# Designing a nanobody against a DUF5615 domain-containing protein

The target is a DUF5615 domain-containing protein from Actinomycetes.

Target sequence: MSAERLLLDEMFSPQLAQALHDDGFDVRAVAGDPSLAAASDVDVATWAARDGRRVLTENVRDYVPLVSALEPPLRLLLTSSRRYPRSRRNPAPLLKALTDWLGAGVDRGPIEWLP

Starting nanobody, numbered sequentially along the chain: QVQLQESGGGLVQAGGSLRLSCAAAGRTISDYDMGWFRQAPGKEREFVGTMFTEEDFPYYADSVKGRFIISRDNAKNTVYLQMNSLKPEDTAVYYCAAARYGGTLSSSYEYWGQGTQVTVSS

Modelled complex:
């Protein structure tokens, strides 16, 4: 049994990853990681899959085709800025949603939407 | 709000093909993730594939990838499952499902059809 480990794609702030880490979750962000600087979506996905991390992204078009194209397979958590804006003014709803999702401990599919 | 009706099921020999239709009423399907699931007797409902609303790219379960094709006809408000190279293991009741944020888990889907039986004889 393994807890979910996330990688936030480049559109999400490193401060969000830090807040989740402070809540006890294993979360990294592309945006704050020098080893992933200037990495393509394919490079990010490959690294995440090999490190056993689910990628949080809004970019269905670029990431969904990669799920079964990689070995080991990529896993995704999808979100929509319509539901969870990435605004710096009020990041708390996204943080709460991710905390609740990570803490729930239920069965997960390879591609899920953040509820 | 959304009513879904599957059709096109039946009996087919192994190696054959069959096309299922899922006609929707109430709301336009272009606003929803449209999923296909199946349930064989005595087994849990199994994910088959999803057409994501934000892109016209389907995602398939490994067991059907390369054999099944999901397509959408927005003018008819209908999604299709073209099933090729059918195997006896594909025998199941097939369900169409819709959700704004569905993904690959059946528990994430809000609206369900009644199902259509597909039987693949050896």

All structures and outcomes here are computed rather than measured, and real binding may differ.

## Design 1: D33L+G102S

Q: Could D33L+G102S give the binder a tighter hold on the target?

A: No, the predicted hold is far looser. In the parent sequence, D33 in CDR1 hydrogen-bonds to target W113, which G102 in CDR3 just grazes. Leucine cannot make that bond, and serine needs more room than glycine. The variant has no reliable modelled placement, and either replacement could be responsible.

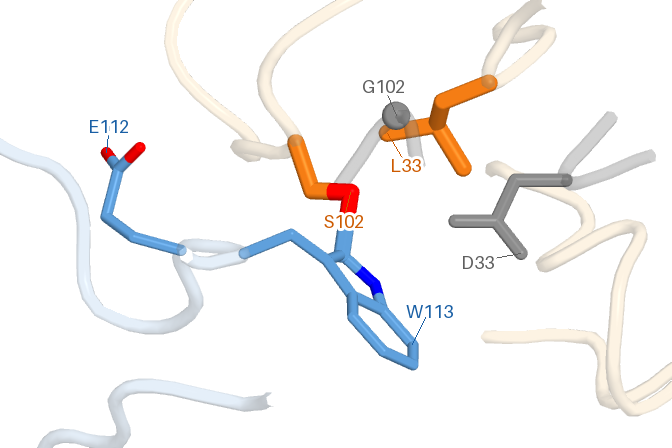
D33L+G102S near target E112 and W113, with old side chains in gray, new ones in orange and target residues in blue. These views use one predicted model apiece and draw its polar contacts as dashes; some don't hold up in repeat predictions, and the text doesn't count them.

## Design 2: G102E

Q: What is the predicted effect of G102E on binding?

A: Negative, and strongly so. Again the binder finds no dependable position on the target. Glutamate brings bulk and charge to a spot beside target W113 that had no side chain, so it may crowd the interface or distort CDR3.

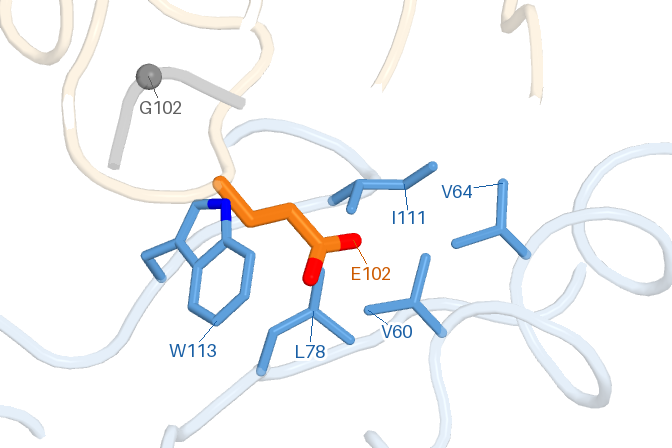
G102E laid onto the earlier design's pose, with target V60, V64, L78, I111 and W113.

## Design 3: Y101W

Q: How is Y101W expected to affect recognition of the target?

A: Predicted recognition suffers. Y101 in CDR3 rests against target S80, R83 and W113, while tryptophan keeps only R83 and W113. The larger ring system may fit this site less well.

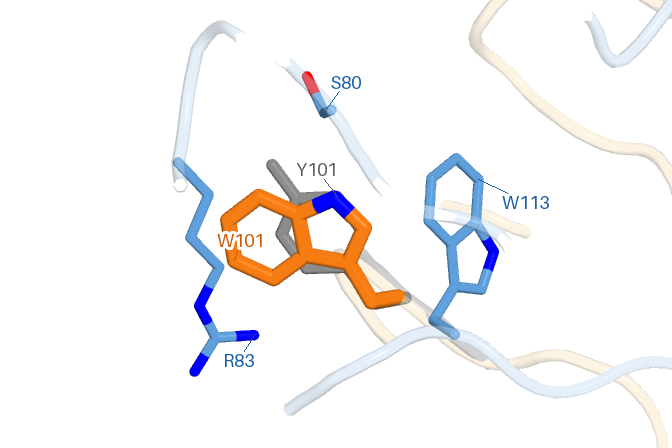
Y101W with target S80, R83 and W113.

## Design 4: G103S

Q: Would the G103S variant bind better or worse than the parent sequence?

A: Far worse, by prediction. G103 in CDR3 brushes target I111 and W113, and with serine the docking becomes uncertain. Its neighbour, binder T104, pairs backbone to backbone with target I111, and glycine may give the loop the shape that pairing needs.

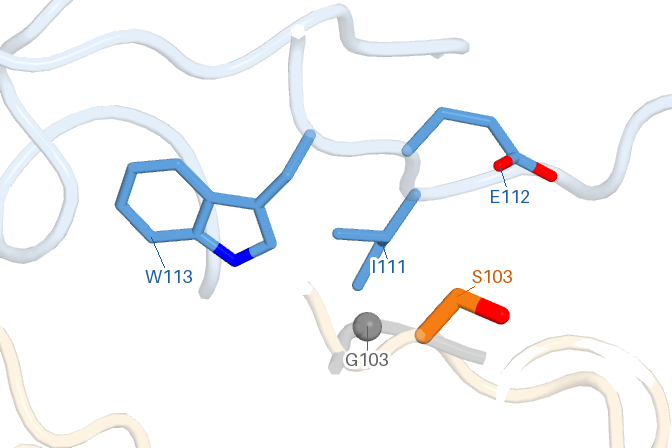
G103S with target I111, E112 and W113.

## Design 5: L105R

Q: Could L105R tighten the binder's grip?

A: No, the modelled grip is much weaker. L105 in CDR3 lies against target R108, G109 and E112. Arginine stays near the last two, forms a salt bridge with E112 and hydrogen-bonds to the backbone of target D107, but loses target R108. Leucine's packing may be worth more than these polar bonds, and a positive charge may sit poorly so near the target's arginine.

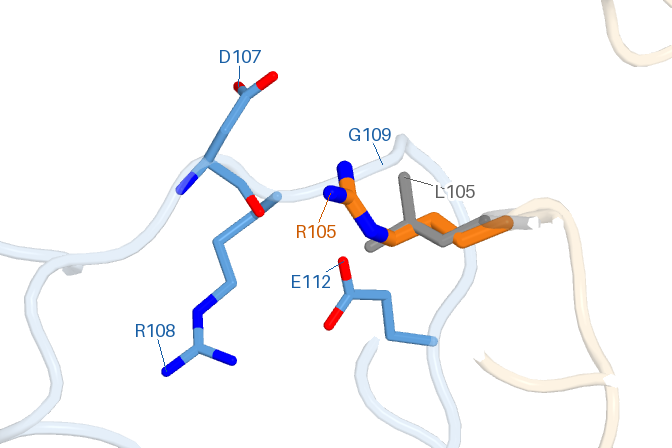
L105R with target D107, R108, G109 and E112.

## Design 6: S108R

Q: What does S108R do to predicted binding?

A: Positive. Binder S108 in CDR3 has no lasting contact, whereas arginine reaches target E112 for a salt bridge and the backbone of target D107 for a hydrogen bond. Arginine at 105 made the same bonds, but here they probably pay off because the leucine stays.

Elsewhere, binder F52 gains target W113, and binder E54 and F57 gain target V60. Binder Y59 loses target P110, L105 loses target E112, and T104 loses a hydrogen bond to the target I111 backbone. S108R joins the parent sequence.

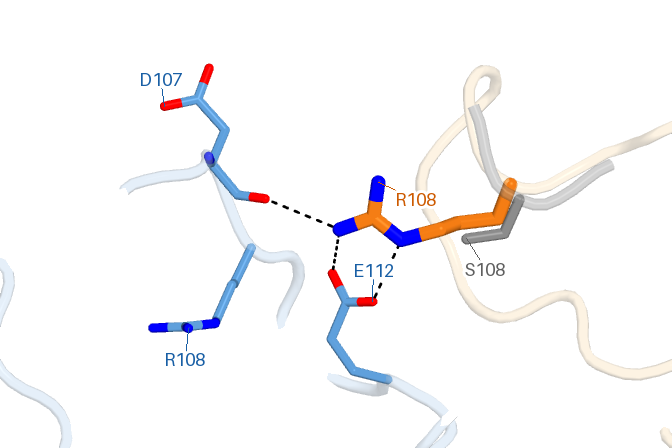
S108R with target D107, R108 and E112.

## Design 7: Y101W

Q: With S108R in place, how does Y101W affect recognition?

A: Recognition is again predicted to suffer. This time tyrosine touches target R83 and W113, and tryptophan adds S80. Since tryptophan falls behind whether it gains or loses S80, that contact does not explain the result.

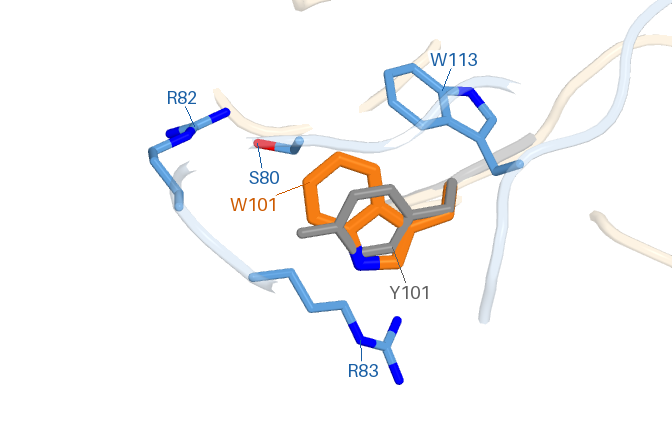
Y101W with target S80, R82, R83 and W113.

## Design 8: F57I

Q: Would the F57I variant bind better or worse than the parent sequence?

A: Better, the prediction says. Both side chains at this CDR2 position cover V60, R61, V64 and P65 on a target helix. Binder T104 regains its hydrogen bond to the target I111 backbone, while binder Y59 loses target V64. With the same partners at 57, the difference may be shape: compact, branched isoleucine could nestle into this largely nonpolar surface better than a flat ring. F57I is carried forward.

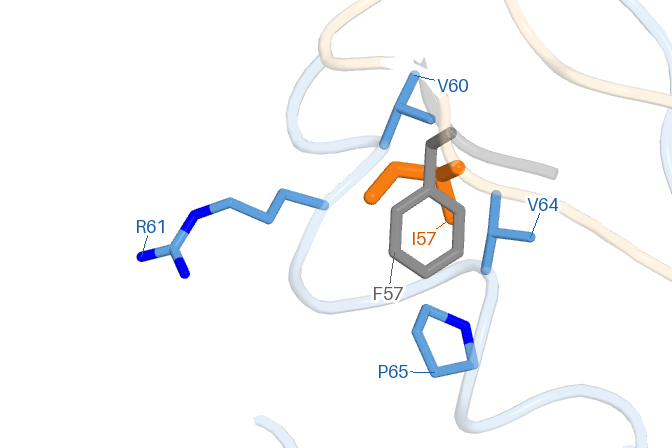
F57I with target V60, R61, V64 and P65.

## Design 9: I57F+R108D

Q: Could I57F+R108D give the binder a firmer hold?

A: No, a far looser hold is expected. Phenylalanine keeps target V64 and P65 but loses V60 and R61. Aspartate at binder 108 swaps the salt bridge with target E112 for two negative charges close together. The binder's G102 backbone gains a hydrogen bond to target W113, apparently too little to compensate. Both replacements plausibly hurt, but their shares cannot be separated.

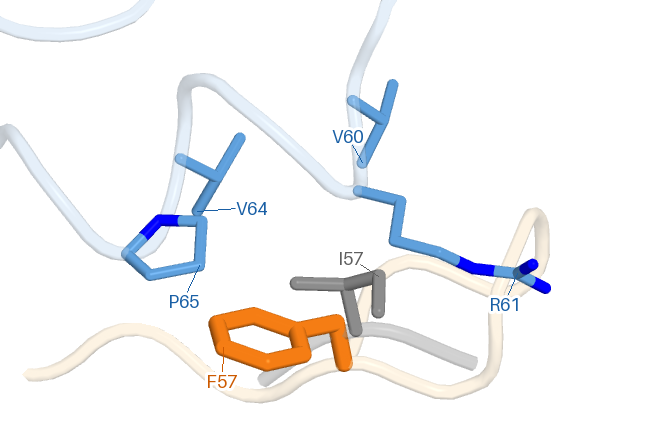
The I57F replacement with target V60, R61, V64 and P65.

## Design 10: Y101H

Q: What verdict describes the computed effect of Y101H on binding?

A: Neutral. Histidine keeps target W113 and gives up R83. Binder E54 gains a salt bridge with target R82, while binder T104 loses its hydrogen bonds to the target I111 backbone. These shifts may offset each other, and a small aromatic ring seems adequate at 101. The parent sequence keeps tyrosine.

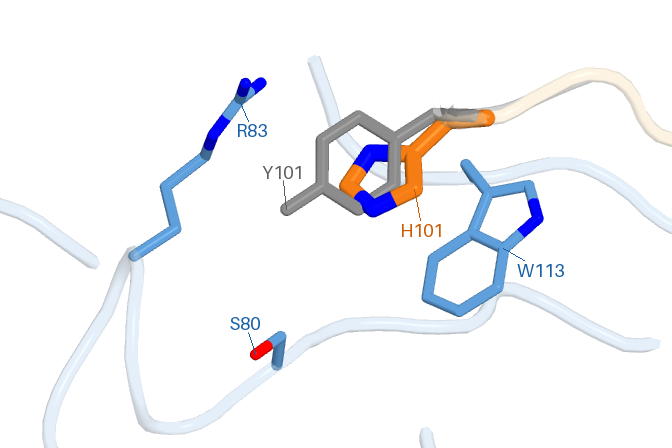
Y101H with target S80, R83 and W113.

## Design 11: Y101I

Q: What happens to recognition of the target with Y101I?

A: It declines in the prediction. Isoleucine retains target W113 and trades R83 for P115. Histidine also lost R83, at no net cost, so the missing ring is a likelier cause. The site seems to prefer a single flat ring to either a branched chain or tryptophan's double ring.

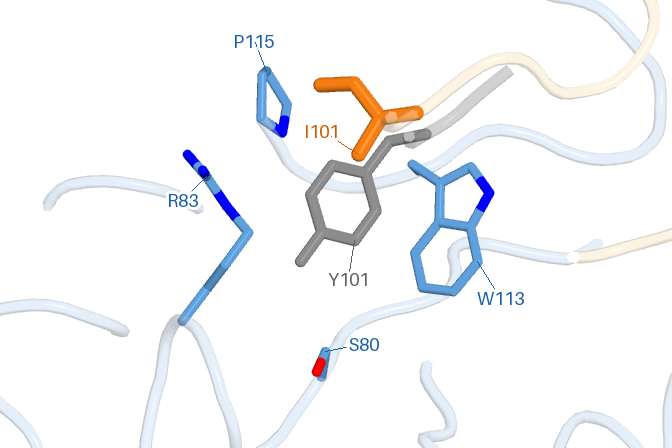
Y101I with target S80, R83, W113 and P115.

## Design 12: T53S+P58T

Q: Does T53S+P58T make for better or worse binding than the parent sequence?

A: Better binding is predicted. Both positions lie in CDR2. Neither residue at 53 has a steady partner, and both at 58 only skim target V64. The gains are in CDR3, where binder R108 now hydrogen-bonds to the backbone of target W113 and rests on target P115. Removing a methyl group and a rigid proline may let the binder settle differently, but neither replacement can be credited alone. Both enter the parent sequence.

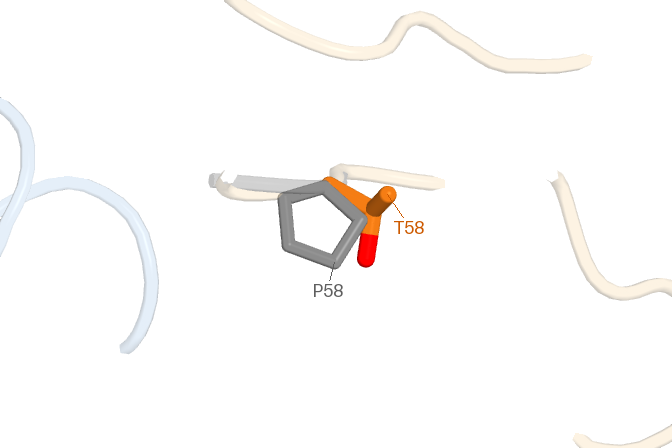
P58T, with no target residue close enough to be drawn.

## Design 13: S107T

Q: Could S107T strengthen the hold on the target?

A: No, the computed hold is much looser. Binder S107 in CDR3 lightly touches target D107, and threonine has no steady contact. So faint a loss hardly explains the drop, though branching near the backbone might disturb the loop between binder L105 and R108.

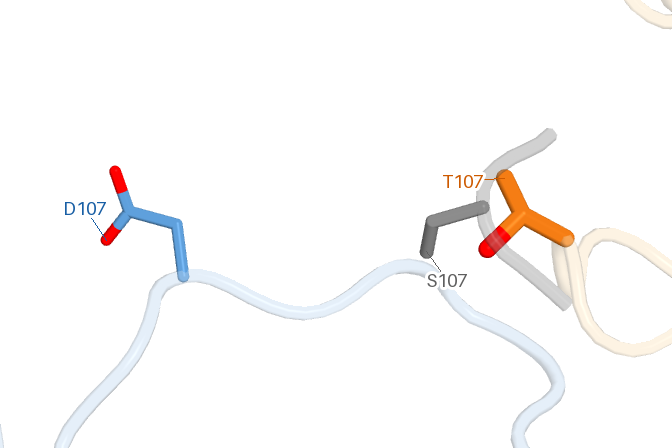
S107T with target D107.

## Design 14: S53T+I57F

Q: How does S53T+I57F affect modelled binding?

A: Negative, by a wide margin. Position 53 still has no regular partner, and phenylalanine at 57 keeps target V60, R61 and P65 but loses V64. Binder F52 also loses target L78 and W113, and binder R108 loses its bond to the W113 backbone. This fits the earlier preference for isoleucine, although threonine at 53 may contribute.

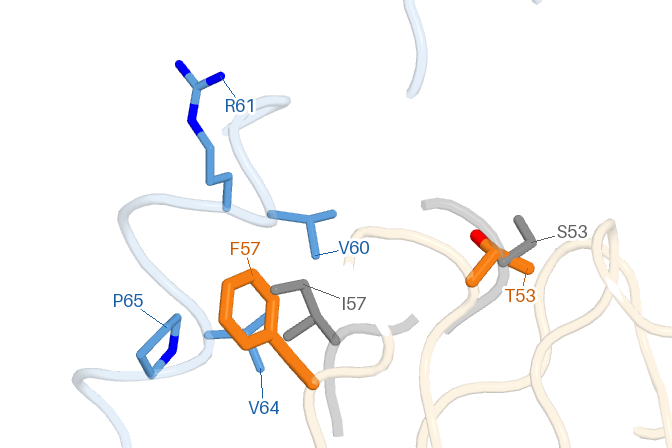
S53T+I57F with target V60, R61, V64 and P65.

## Design 15: G103S

Q: In the current parent sequence, how does G103S affect recognition?

A: Predicted recognition suffers. Where glycine only brushed target I111 and W113, serine hydrogen-bonds to the I111 backbone. The binder's G102 backbone also gains a bond to target W113, and binder R108 gains one to the target D107 backbone. However, binder D33 loses its bond to W113, F52 loses target L78, and T104 loses its backbone pairing with I111. As in Design 4, serine probably upsets how CDR3 sits, here displacing contacts that seem to matter more than the new ones.

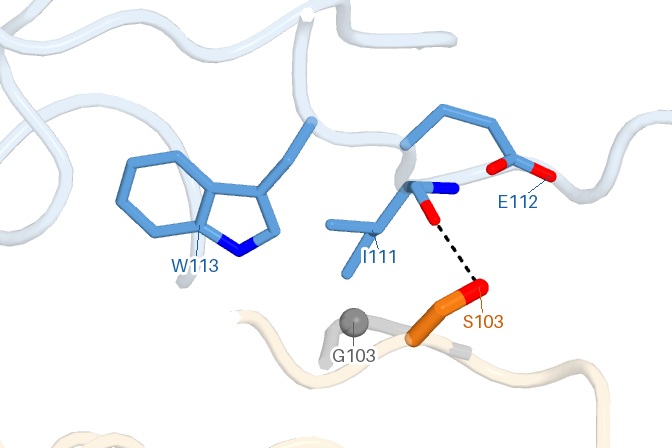
G103S with target I111, E112 and W113.

## Design 16: D33L+Y101R

Q: Would the D33L+Y101R variant bind better or worse than the parent sequence?

A: Far worse, according to the prediction. In the parent sequence, D33 hydrogen-bonds to target W113, and Y101 lies against target S80, R83 and W113. The variant cannot be placed with confidence. Leucine forfeits the hydrogen bond, and arginine may be repelled by target R82 and R83. Neither is tested alone, so the cause remains open.

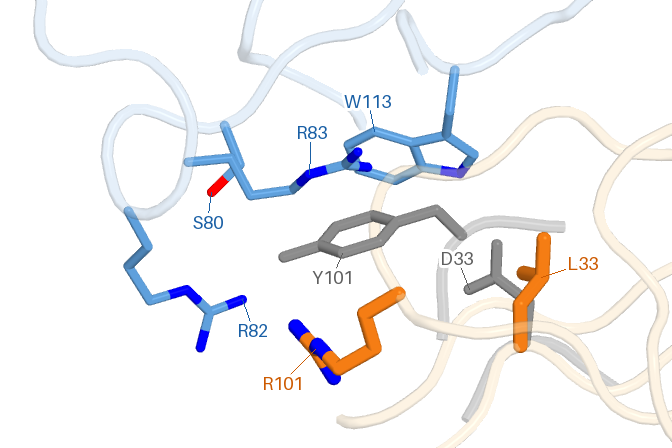
D33L+Y101R laid onto the earlier design's pose, with target S80, R82, R83 and W113.

## What this target wants from a binder

The best sequence is Design 12, which carries T53S+F57I+P58T+S108R. It is predicted to bind far better than the start, with a confidently modelled interface.

Final sequence: QVQLQESGGGLVQAGGSLRLSCAAAGRTISDYDMGWFRQAPGKEREFVGTMFSEEDITYYADSVKGRFIISRDNAKNTVYLQMNSLKPEDTAVYYCAAARYGGTLSSRYEYWGQGTQVTVSS

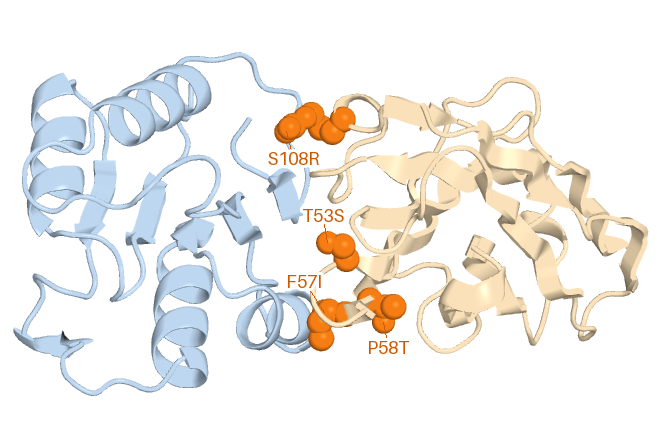
The whole final complex, with the target in pale blue, the binder in pale orange and the side chains that differ from the start as orange spheres.

The predictions favor nonpolar packing from CDR2. Binder I57 covers the target helix at V60, R61, V64 and P65, where it does better than phenylalanine. The binder's aromatic F52 spans target V60, V64, L78, I111 and W113, its Y59 meets target V67, P110 and I111, and its E55 forms a salt bridge with target R61, though these three are never varied. Binder S53 and T58 help as a pair, probably indirectly.

Along the target strand from I111 to W113, the predictions favor glycines at binder 102 and 103, with T104 paired to the I111 backbone. They also favor tyrosine or histidine at binder 101, leucine at 105, serine at 107 and arginine at 108. That arginine first reaches target E112, and in the final model meets the W113 backbone and P115. Binder D33 is worth keeping for its bond to W113, although it is only ever replaced alongside another residue.

The predictions argue against added side chains at binder 102 and 103, tryptophan or isoleucine at 101, arginine at 105, threonine at 107 and probably a negative charge at 108. New polar bonds seem to help when they leave the central packing and backbone pairing in place.